User: What is the target, and where does the binder sit?

Advisor: The target is an addiction module antidote protein from Pseudomonas. The site combines a helical surface, bearing hydrophobic and acidic side chains, with nearby loop residues.

User: The binder is a nanobody, and numbering runs sequentially along each chain.

Target: MAEQFTRFDAAEFLKTPEEMAAYLDACFEEDAGDGVLIRAALNDIARAQGMTQVARDAGLGRESLYKALSSTGNPEFATIMKVMKALGLRLHATAI

Starting nanobody: QLQLVESGGGLVQAGGSLRLSCTASGSTDMMGWFRQGPGKEREFVAYIFRKSGVAYYADSVKGRFTISRDNAKNTLYLQMNSLKSEDTAVYYCAAFDLAENTIDVWGKGTRVTVSS

The two are predicted to dock like this:
């Protein structure tokens, strides 16, 4: 009961691929340049799609995915690329 | 400590409109609105990002409610149109910590009553 009043999970409201992509883009804009909000955003999107399924699609162990996207995670770039592909997302560069 | 103060609640007829405000004592990455109807659990209404202005809505309010913010004034808004009796609730402003995936601060709430 108390947990329902204090918990908010942005992932519960990411329903479509377009919403998920826009969410990640928004977090890129908010990120301080250290990638903390980017990893958090990928975690949110992965949870919205289902961590077990995302891990399977990325070719990762379920616990490896949880650790990589956790607040203390420091995933390798190759891991990030596998996760991005599993989420149905493509990285694209734009000049600032 | 960050503080959130809501205002703008009141009594309105079904089909009417109301605009809620929430003034924050500082800025945060994402802010949003929640509501709690009589005898119900607190539920999500909408949230909005600080810089991009990207917003997300609960299905029950899509197309009727618009969330916005004025960063210069640290103020969050909720424009509620086409109000229905089921929109009757106490509306709470909230600030979200994206890195921790937690709600940092809740406002005291402002009551909205929609009469038929």
């Amino acid at each position: 009961m108390a947990e329902q009043f204090t918990r908010f999970d942005a992932a519960e409201f990411l329903k479509t691929p377009e919403e998920m992509a826009a969410y990640l883009d928004a977090c890129f804009e908010e990120d301080a340049g250290d990638g903390v909000l980017i990893r958090a955003a990928l975690n949110d999107i992965a949870r919205a799609q289902g961590m077990t399924q995302v891990a399977r699609d990325a070719g990762l162990g379920r616990e490896s995915l949880y650790k990589a996207l956790s607040s203390t995670g420091n995933p390798e770039f190759a891991t990030i690329m596998k996760v991005m592909k599993a989420l149905g997302l493509r990285l694209h560069a734009t000049a600032i | 400590q960050l503080q959130l103060v809501e205002s703008g609640g009141g009594l309105v007829q079904a089909g009417g409109s109301l605009r809620l405000s929430c003034t924050a004592s500082g800025s945060t990455d994402m802010m949003g609105w929640f509501r709690q109807g009589p005898g119900k659990e607190r539920e999500f209404v909408a949230y909005i990002f600080r810089k991009s202005g990207v917003a997300y809505y609960a299905d029950s309010v899509k197309g009727r409610f618009t969330i916005s913010r004025d960063n210069a004034k640290n103020t969050l808004y909720l424009q509620m149109n086409s109000l229905k009796s089921e929109d009757t609730a106490v509306y709470y402003c909230a600030a979200f910590d994206l890195a921790e995936n937690t709600i940092d601060v809740w406002g005291k709430g402002t009551r909205v009553t929609v009469s038929s």

How do they meet?

Advisor: Every structure and binding outcome here comes from prediction, with nothing measured. Binder M30, F34, F44, Y47, F96 and I103 gather around target F8, while binder F49 lies against target Y23, A26, C27 and E30. Each variant is compared with the template, the best design so far.

User: What does D29Y+F96K+E100R do to the binder?

Advisor: Binder D29 sits near the like-charged target E30, F96 rests on target F8, and E100 has no stable contact. The variant is a much poorer predicted binder. Y29 only grazes E30, K96 still meets F8, and binder Y47 and F49 lose target Y23 and E30, respectively. No single replacement can be blamed.

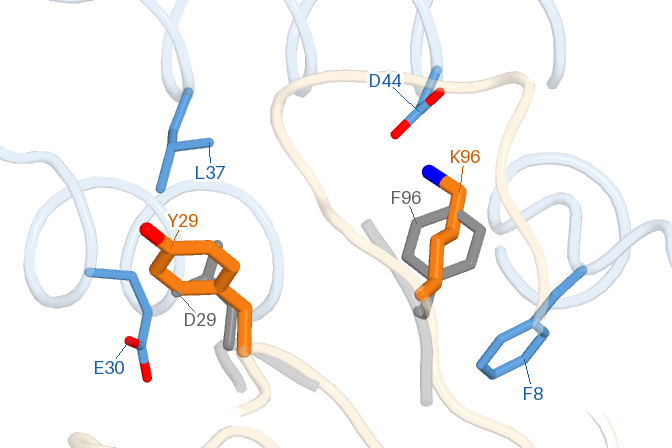
D29Y and F96K are shown with target F8, E30, L37 and D44, with old side chains gray, new ones orange and target residues blue. Each close-up shows one of several predicted models, with close polar atoms joined by dashes; the discussion ignores those that don't recur across predictions.

User: How about M30Y+R50N+S52N?

Advisor: M30 touches target F8, the R50 backbone hydrogen-bonds to target E30, and S52 meets target A26. The calculation strongly disfavors this combination. N50 keeps the backbone bond and N52 adds target E29, but Y30 has no lasting contact. Reduced packing around F8 may contribute.

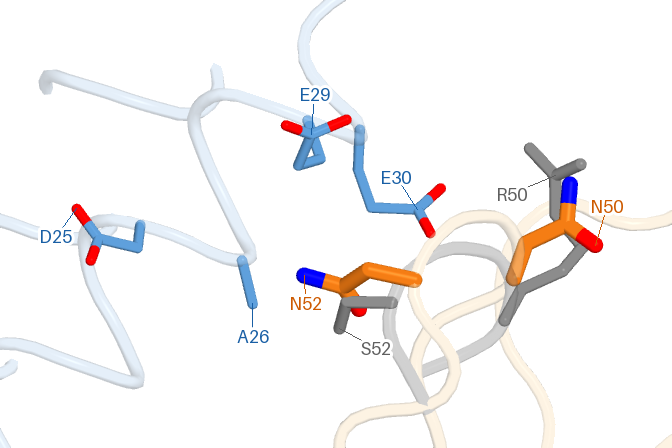
S52N and R50N appear with target D25, A26, E29 and E30.

User: And V54L+F96K+A99E?

Advisor: V54 lies on target A26 and F96 on F8, while A99 brushes target V36, L37 and A40. This is computed to be very unfavorable. L54 adds target A22, K96 stays on F8, and E99 meets V36. Placing charges beside hydrophobic residues could be costly, though the effects are not separated.

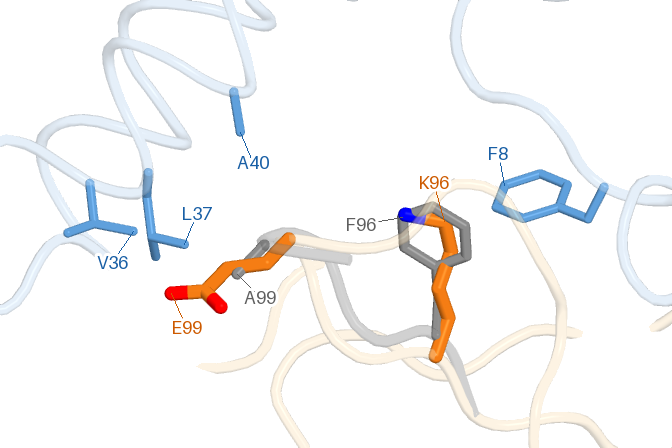
A99E and F96K are drawn with target F8, V36, L37 and A40.

User: What happens with K51H alone?

Advisor: K51 lies along target E29 and E30, and its backbone bonds to E30. The variant is predicted to bind more weakly. Histidine keeps both interactions with E30 but loses E29. A long, positive lysine probably suits this acidic pair better than a mostly neutral ring.

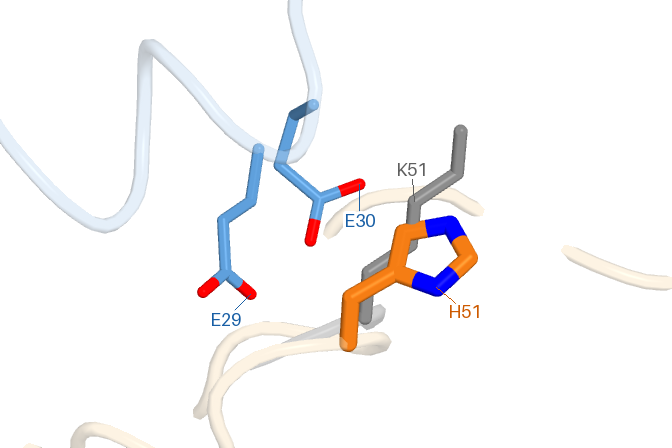
K51H is shown beside target E29 and E30.

User: And V54L by itself?

Advisor: V54 contacts target A26. Predicted binding is about the same, so the template stays. Leucine also reaches target A22, but binder Y47 and Y56 lose interactions with target Y23, perhaps cancelling the gain.

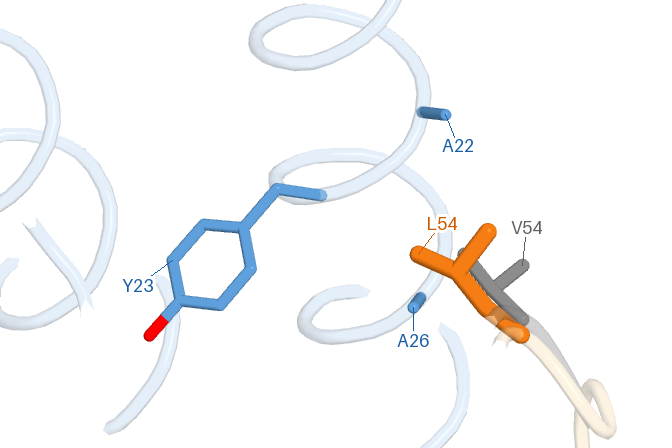
V54L appears with target A22, Y23 and A26.

User: What about Y56V+N101I+I103F?

Advisor: Y56 nestles against target L14, E19 and Y23, bonding to the backbone of the latter two. N101 skims the target around F8 and D44, and I103 touches F8. The result is a far poorer predicted binder. The I101 backbone bonds to target R7, but neither V56 nor F103 holds a contact. Valine may be too short to reach the target.

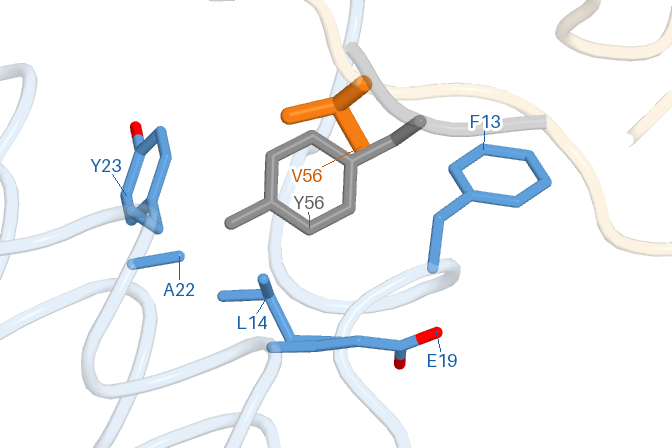
Y56V is drawn with target F13, L14, E19, A22 and Y23.

User: How does D29Y+T102I+D104E fare?

Advisor: D29 is close to the acidic target E30, while T102 and D104 have no stable partners. This variant is favored by the calculation and becomes the template. Y29 rests on target E30 and L37, I102 meets target F5 and T6, and E104 grazes F5. Binder N101 and I103 form backbone-to-backbone hydrogen bonds with target F8 and T6, respectively. Relief of charge repulsion and pairing with the target's N-terminal stretch may both help.

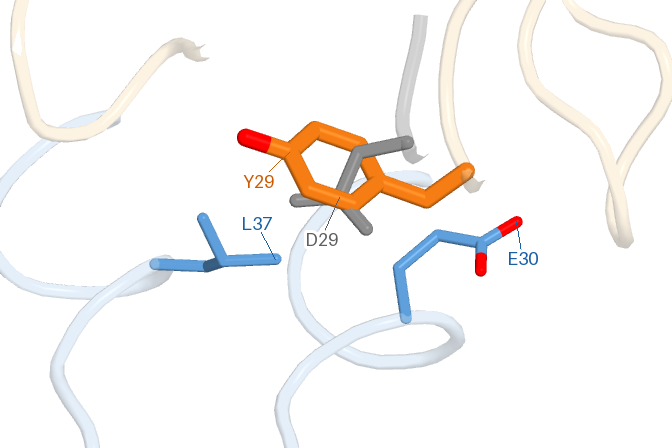
D29Y is shown with target E30 and L37.

User: What does E100R do on this template?

Advisor: E100 makes only glancing contact with target R7. The calculation is essentially indifferent, and the replacement is not kept. Arginine merely brushes target F5 and R7, so its charge probably matters little here.

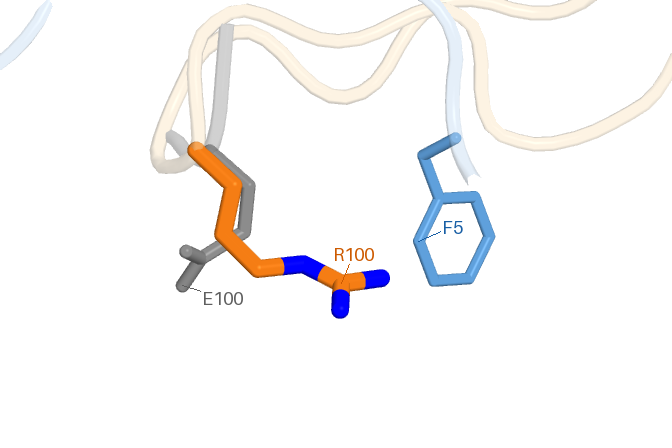
E100R appears near target F5.

User: And F96P+I102P+E104N?

Advisor: F96 sits on target F8, I102 on target F5 and T6, and E104 skims F5. The variant is predicted to bind much more weakly. All three positions lose contact, the nanobody shifts, and the backbone pairing with T6 and F8 disappears. Proline restricts the backbone and lacks an amide hydrogen, so it plausibly distorts this binder loop.

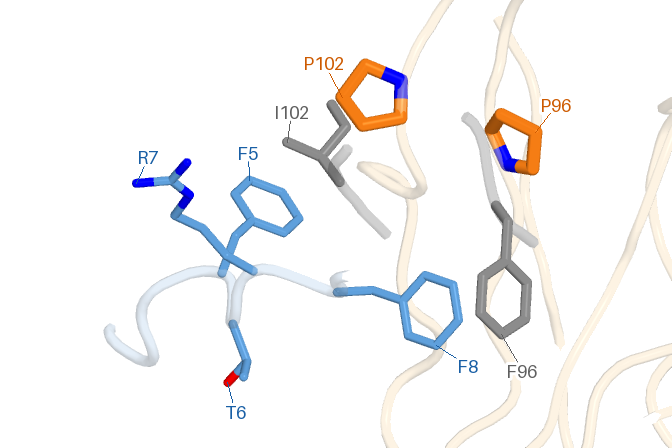
I102P and F96P are drawn with target F5, T6, R7 and F8.

User: What about T28S?

Advisor: T28 has no persistent target contact. The replacement is computed to be neutral, leaving the template unchanged. Serine finds no partner either, which likely explains the result.

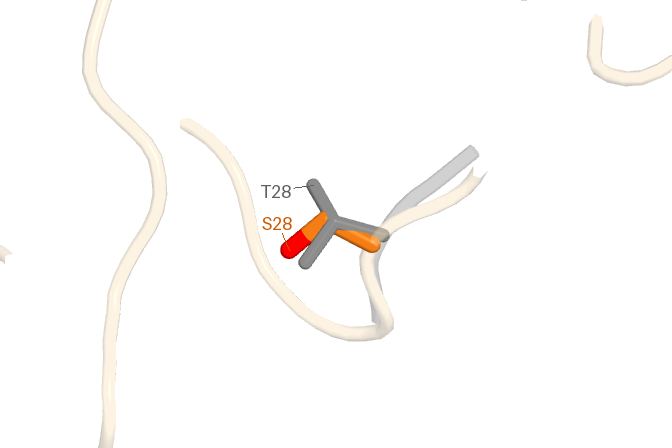
T28S is shown with no target residue close enough to draw.

User: And L98K?

Advisor: In this template, L98 lightly touches target A10, Y23, C27, L37 and A40. Lysine is disfavored by the calculation. It makes no stable contact, suggesting that this largely hydrophobic patch prefers even a loosely fitting leucine to a charge.

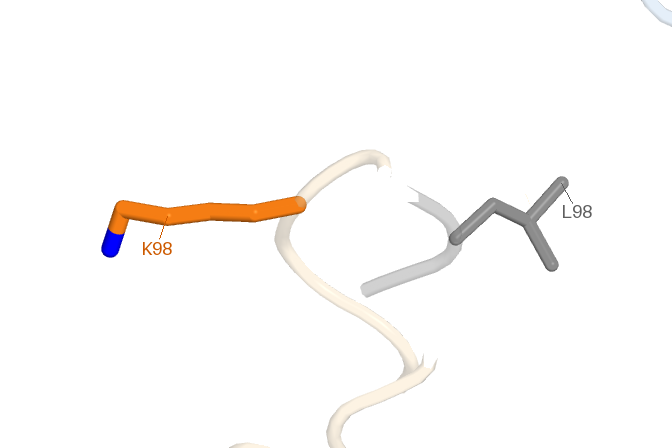
L98K is shown with the old binder laid onto the new pose and no target residue near enough to draw.

User: What comes of M30L+A55T+F96K?

Advisor: M30 now only grazes target F8, F96 rests on it, and A55 has no stable contact. This is a better predicted binder and becomes the template. The pose shifts, with L30 and K96 against F8 and K96 also hydrogen-bonding to its backbone. T55 has no partner, while binder Y56 gains target F13. Lysine may serve as both a hydrocarbon surface and a hydrogen-bond donor. Since F96K also occurs in two strongly disfavored variants, its value may depend on its neighbors.

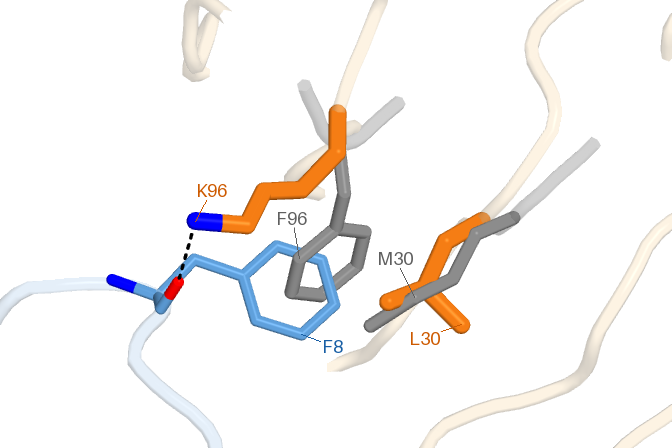
F96K and M30L appear with target F8.

User: How about Y56L?

Advisor: Y56 contacts target F13 and E19, hydrogen-bonding to E19 and the F13 backbone. The variant is predicted to bind more tightly and is the new template. Leucine touches both without those bonds, while binder K51 regains target E29 and V54 reaches target A22. Hydrophobic packing with enough reach seems to matter more here than hydrogen bonding.

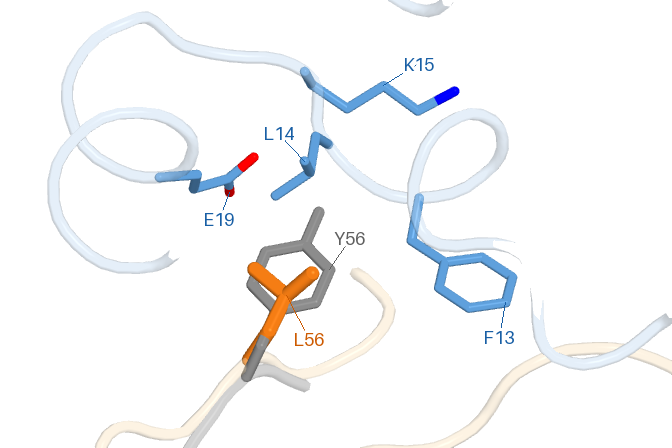
Y56L is drawn with target F13, L14, K15 and E19.

User: What does Y29N do?

Advisor: Y29 lies against target E30 and L37. Asparagine is computed to be unfavorable. It keeps E30 but loses L37; binder I102 also loses L37, and W106 loses target F8. Despite new contacts elsewhere, a small polar side chain probably covers this patch less well.

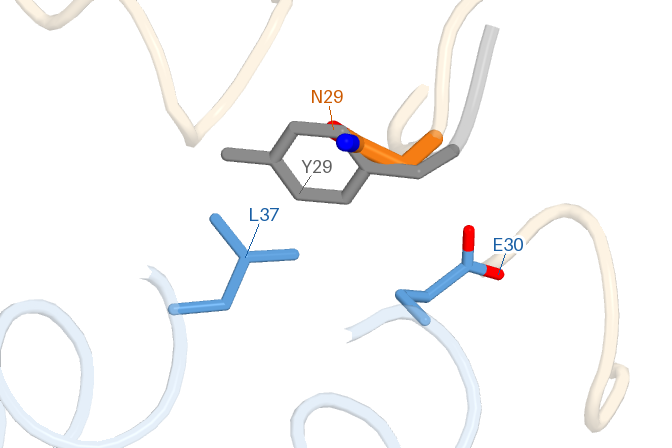
Y29N is shown beside target E30 and L37.

User: And Y29H?

Advisor: The starting point is again tyrosine on target E30 and L37. Histidine gives a poorer predicted binder. It touches both residues, yet the same I102 and W106 contacts vanish. Tyrosine may therefore support the surrounding fit as well as its own contacts.

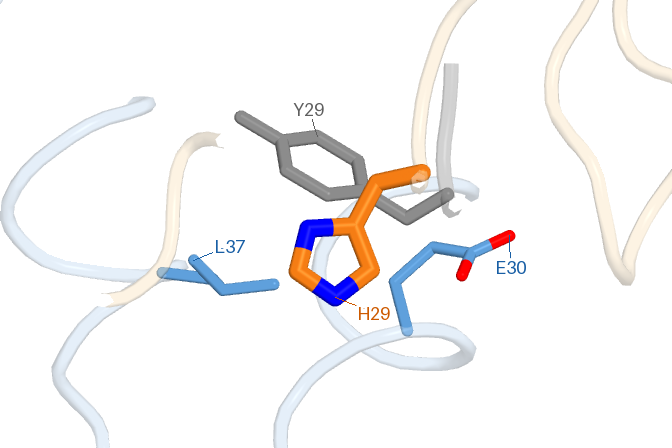
Y29H appears beside target E30 and L37.

User: What about G32M+S52A+K96S?

Advisor: G32 scarcely reaches target F8, S52 meets target A26, and K96 lies on F8 and bonds to its backbone. The calculation heavily disfavors this variant. The nanobody shifts: M32 meets F8 and A52 adds target E29 and a backbone bond to E30, but S96 only brushes F8. Binder R50 loses its salt bridge to E30. Crowding at position 32 or losing the lysine's bond could each contribute.

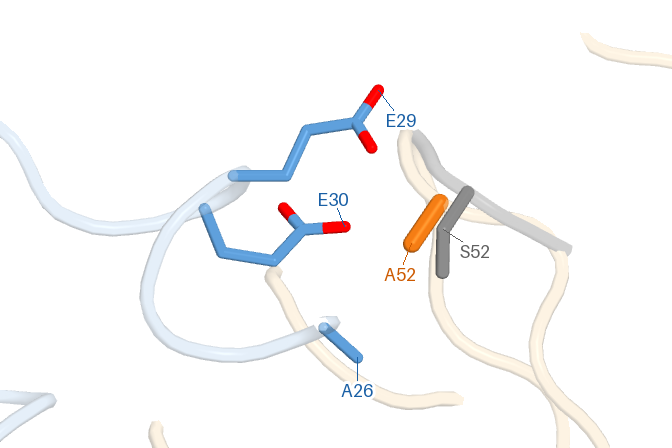
S52A is drawn with target A26, E29 and E30.

User: And Y29W+L56N+E104I?

Advisor: Y29 contacts target E30 and L37, L56 contacts target F13 and E19, and E104 touches target F8 and bonds to its backbone. This variant is predicted to bind far more weakly. W29 keeps both partners, N56 trades its packing for a bond to the F13 backbone, and I104 meets target R7 and F8 without a hydrogen bond. Binder W106 moves from those residues to target T6. Lost packing at 56 and the lost bond at 104 are plausible causes, though neither is isolated.

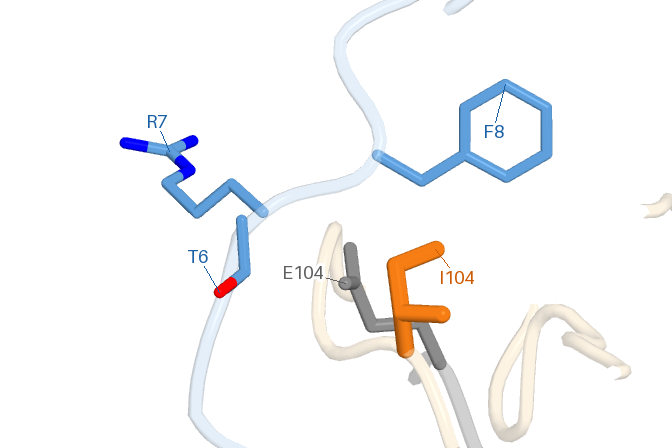
E104I is shown with target T6, R7 and F8.

User: Which design is best overall?

Advisor: The template carrying D29Y+M30L+A55T+Y56L+F96K+T102I+D104E is a far better predicted binder than the start, and its interface is modelled with confidence.

Final nanobody: QLQLVESGGGLVQAGGSLRLSCTASGSTYLMGWFRQGPGKEREFVAYIFRKSGVTLYADSVKGRFTISRDNAKNTLYLQMNSLKSEDTAVYYCAAKDLAENIIEVWGKGTRVTVSS

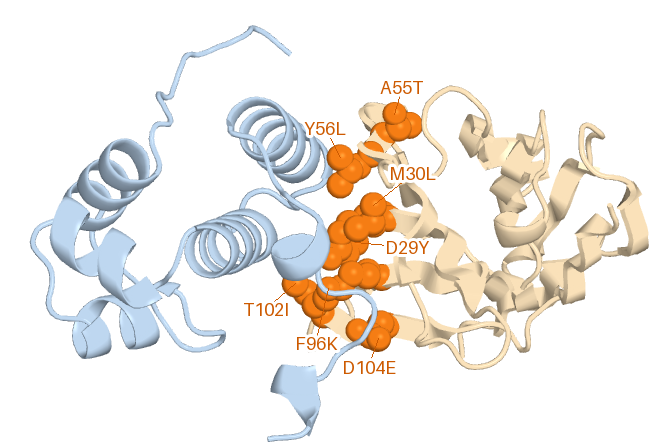
The whole final complex shows the target in pale blue and the binder in pale orange, with side chains that differ from the start as orange spheres.

User: What does this target want from a binder?

Advisor: The predictions favor enclosing target F8 with binder L30, F34, Y47, A94 and W106, while K96 and E104 bond to its backbone. L30, K96 and E104 arrive in combinations, so their individual worth is uncertain.

Along the helical surface, the aromatic binder F49 covers target Y23, A26 and C27, and the positive R50 and K51 face the acidic patch at target E29 and E30. Single replacements give the clearest preferences: lysine at 51, leucine at 56 against target F13 and E19, tyrosine at 29 across target E30 and L37, and leucine at 98 near L37.

The predictions argue against asparagine or histidine at 29, histidine at 51 and lysine at 98. More tentatively, they also disfavor short side chains at 56 and prolines at 96 and 102.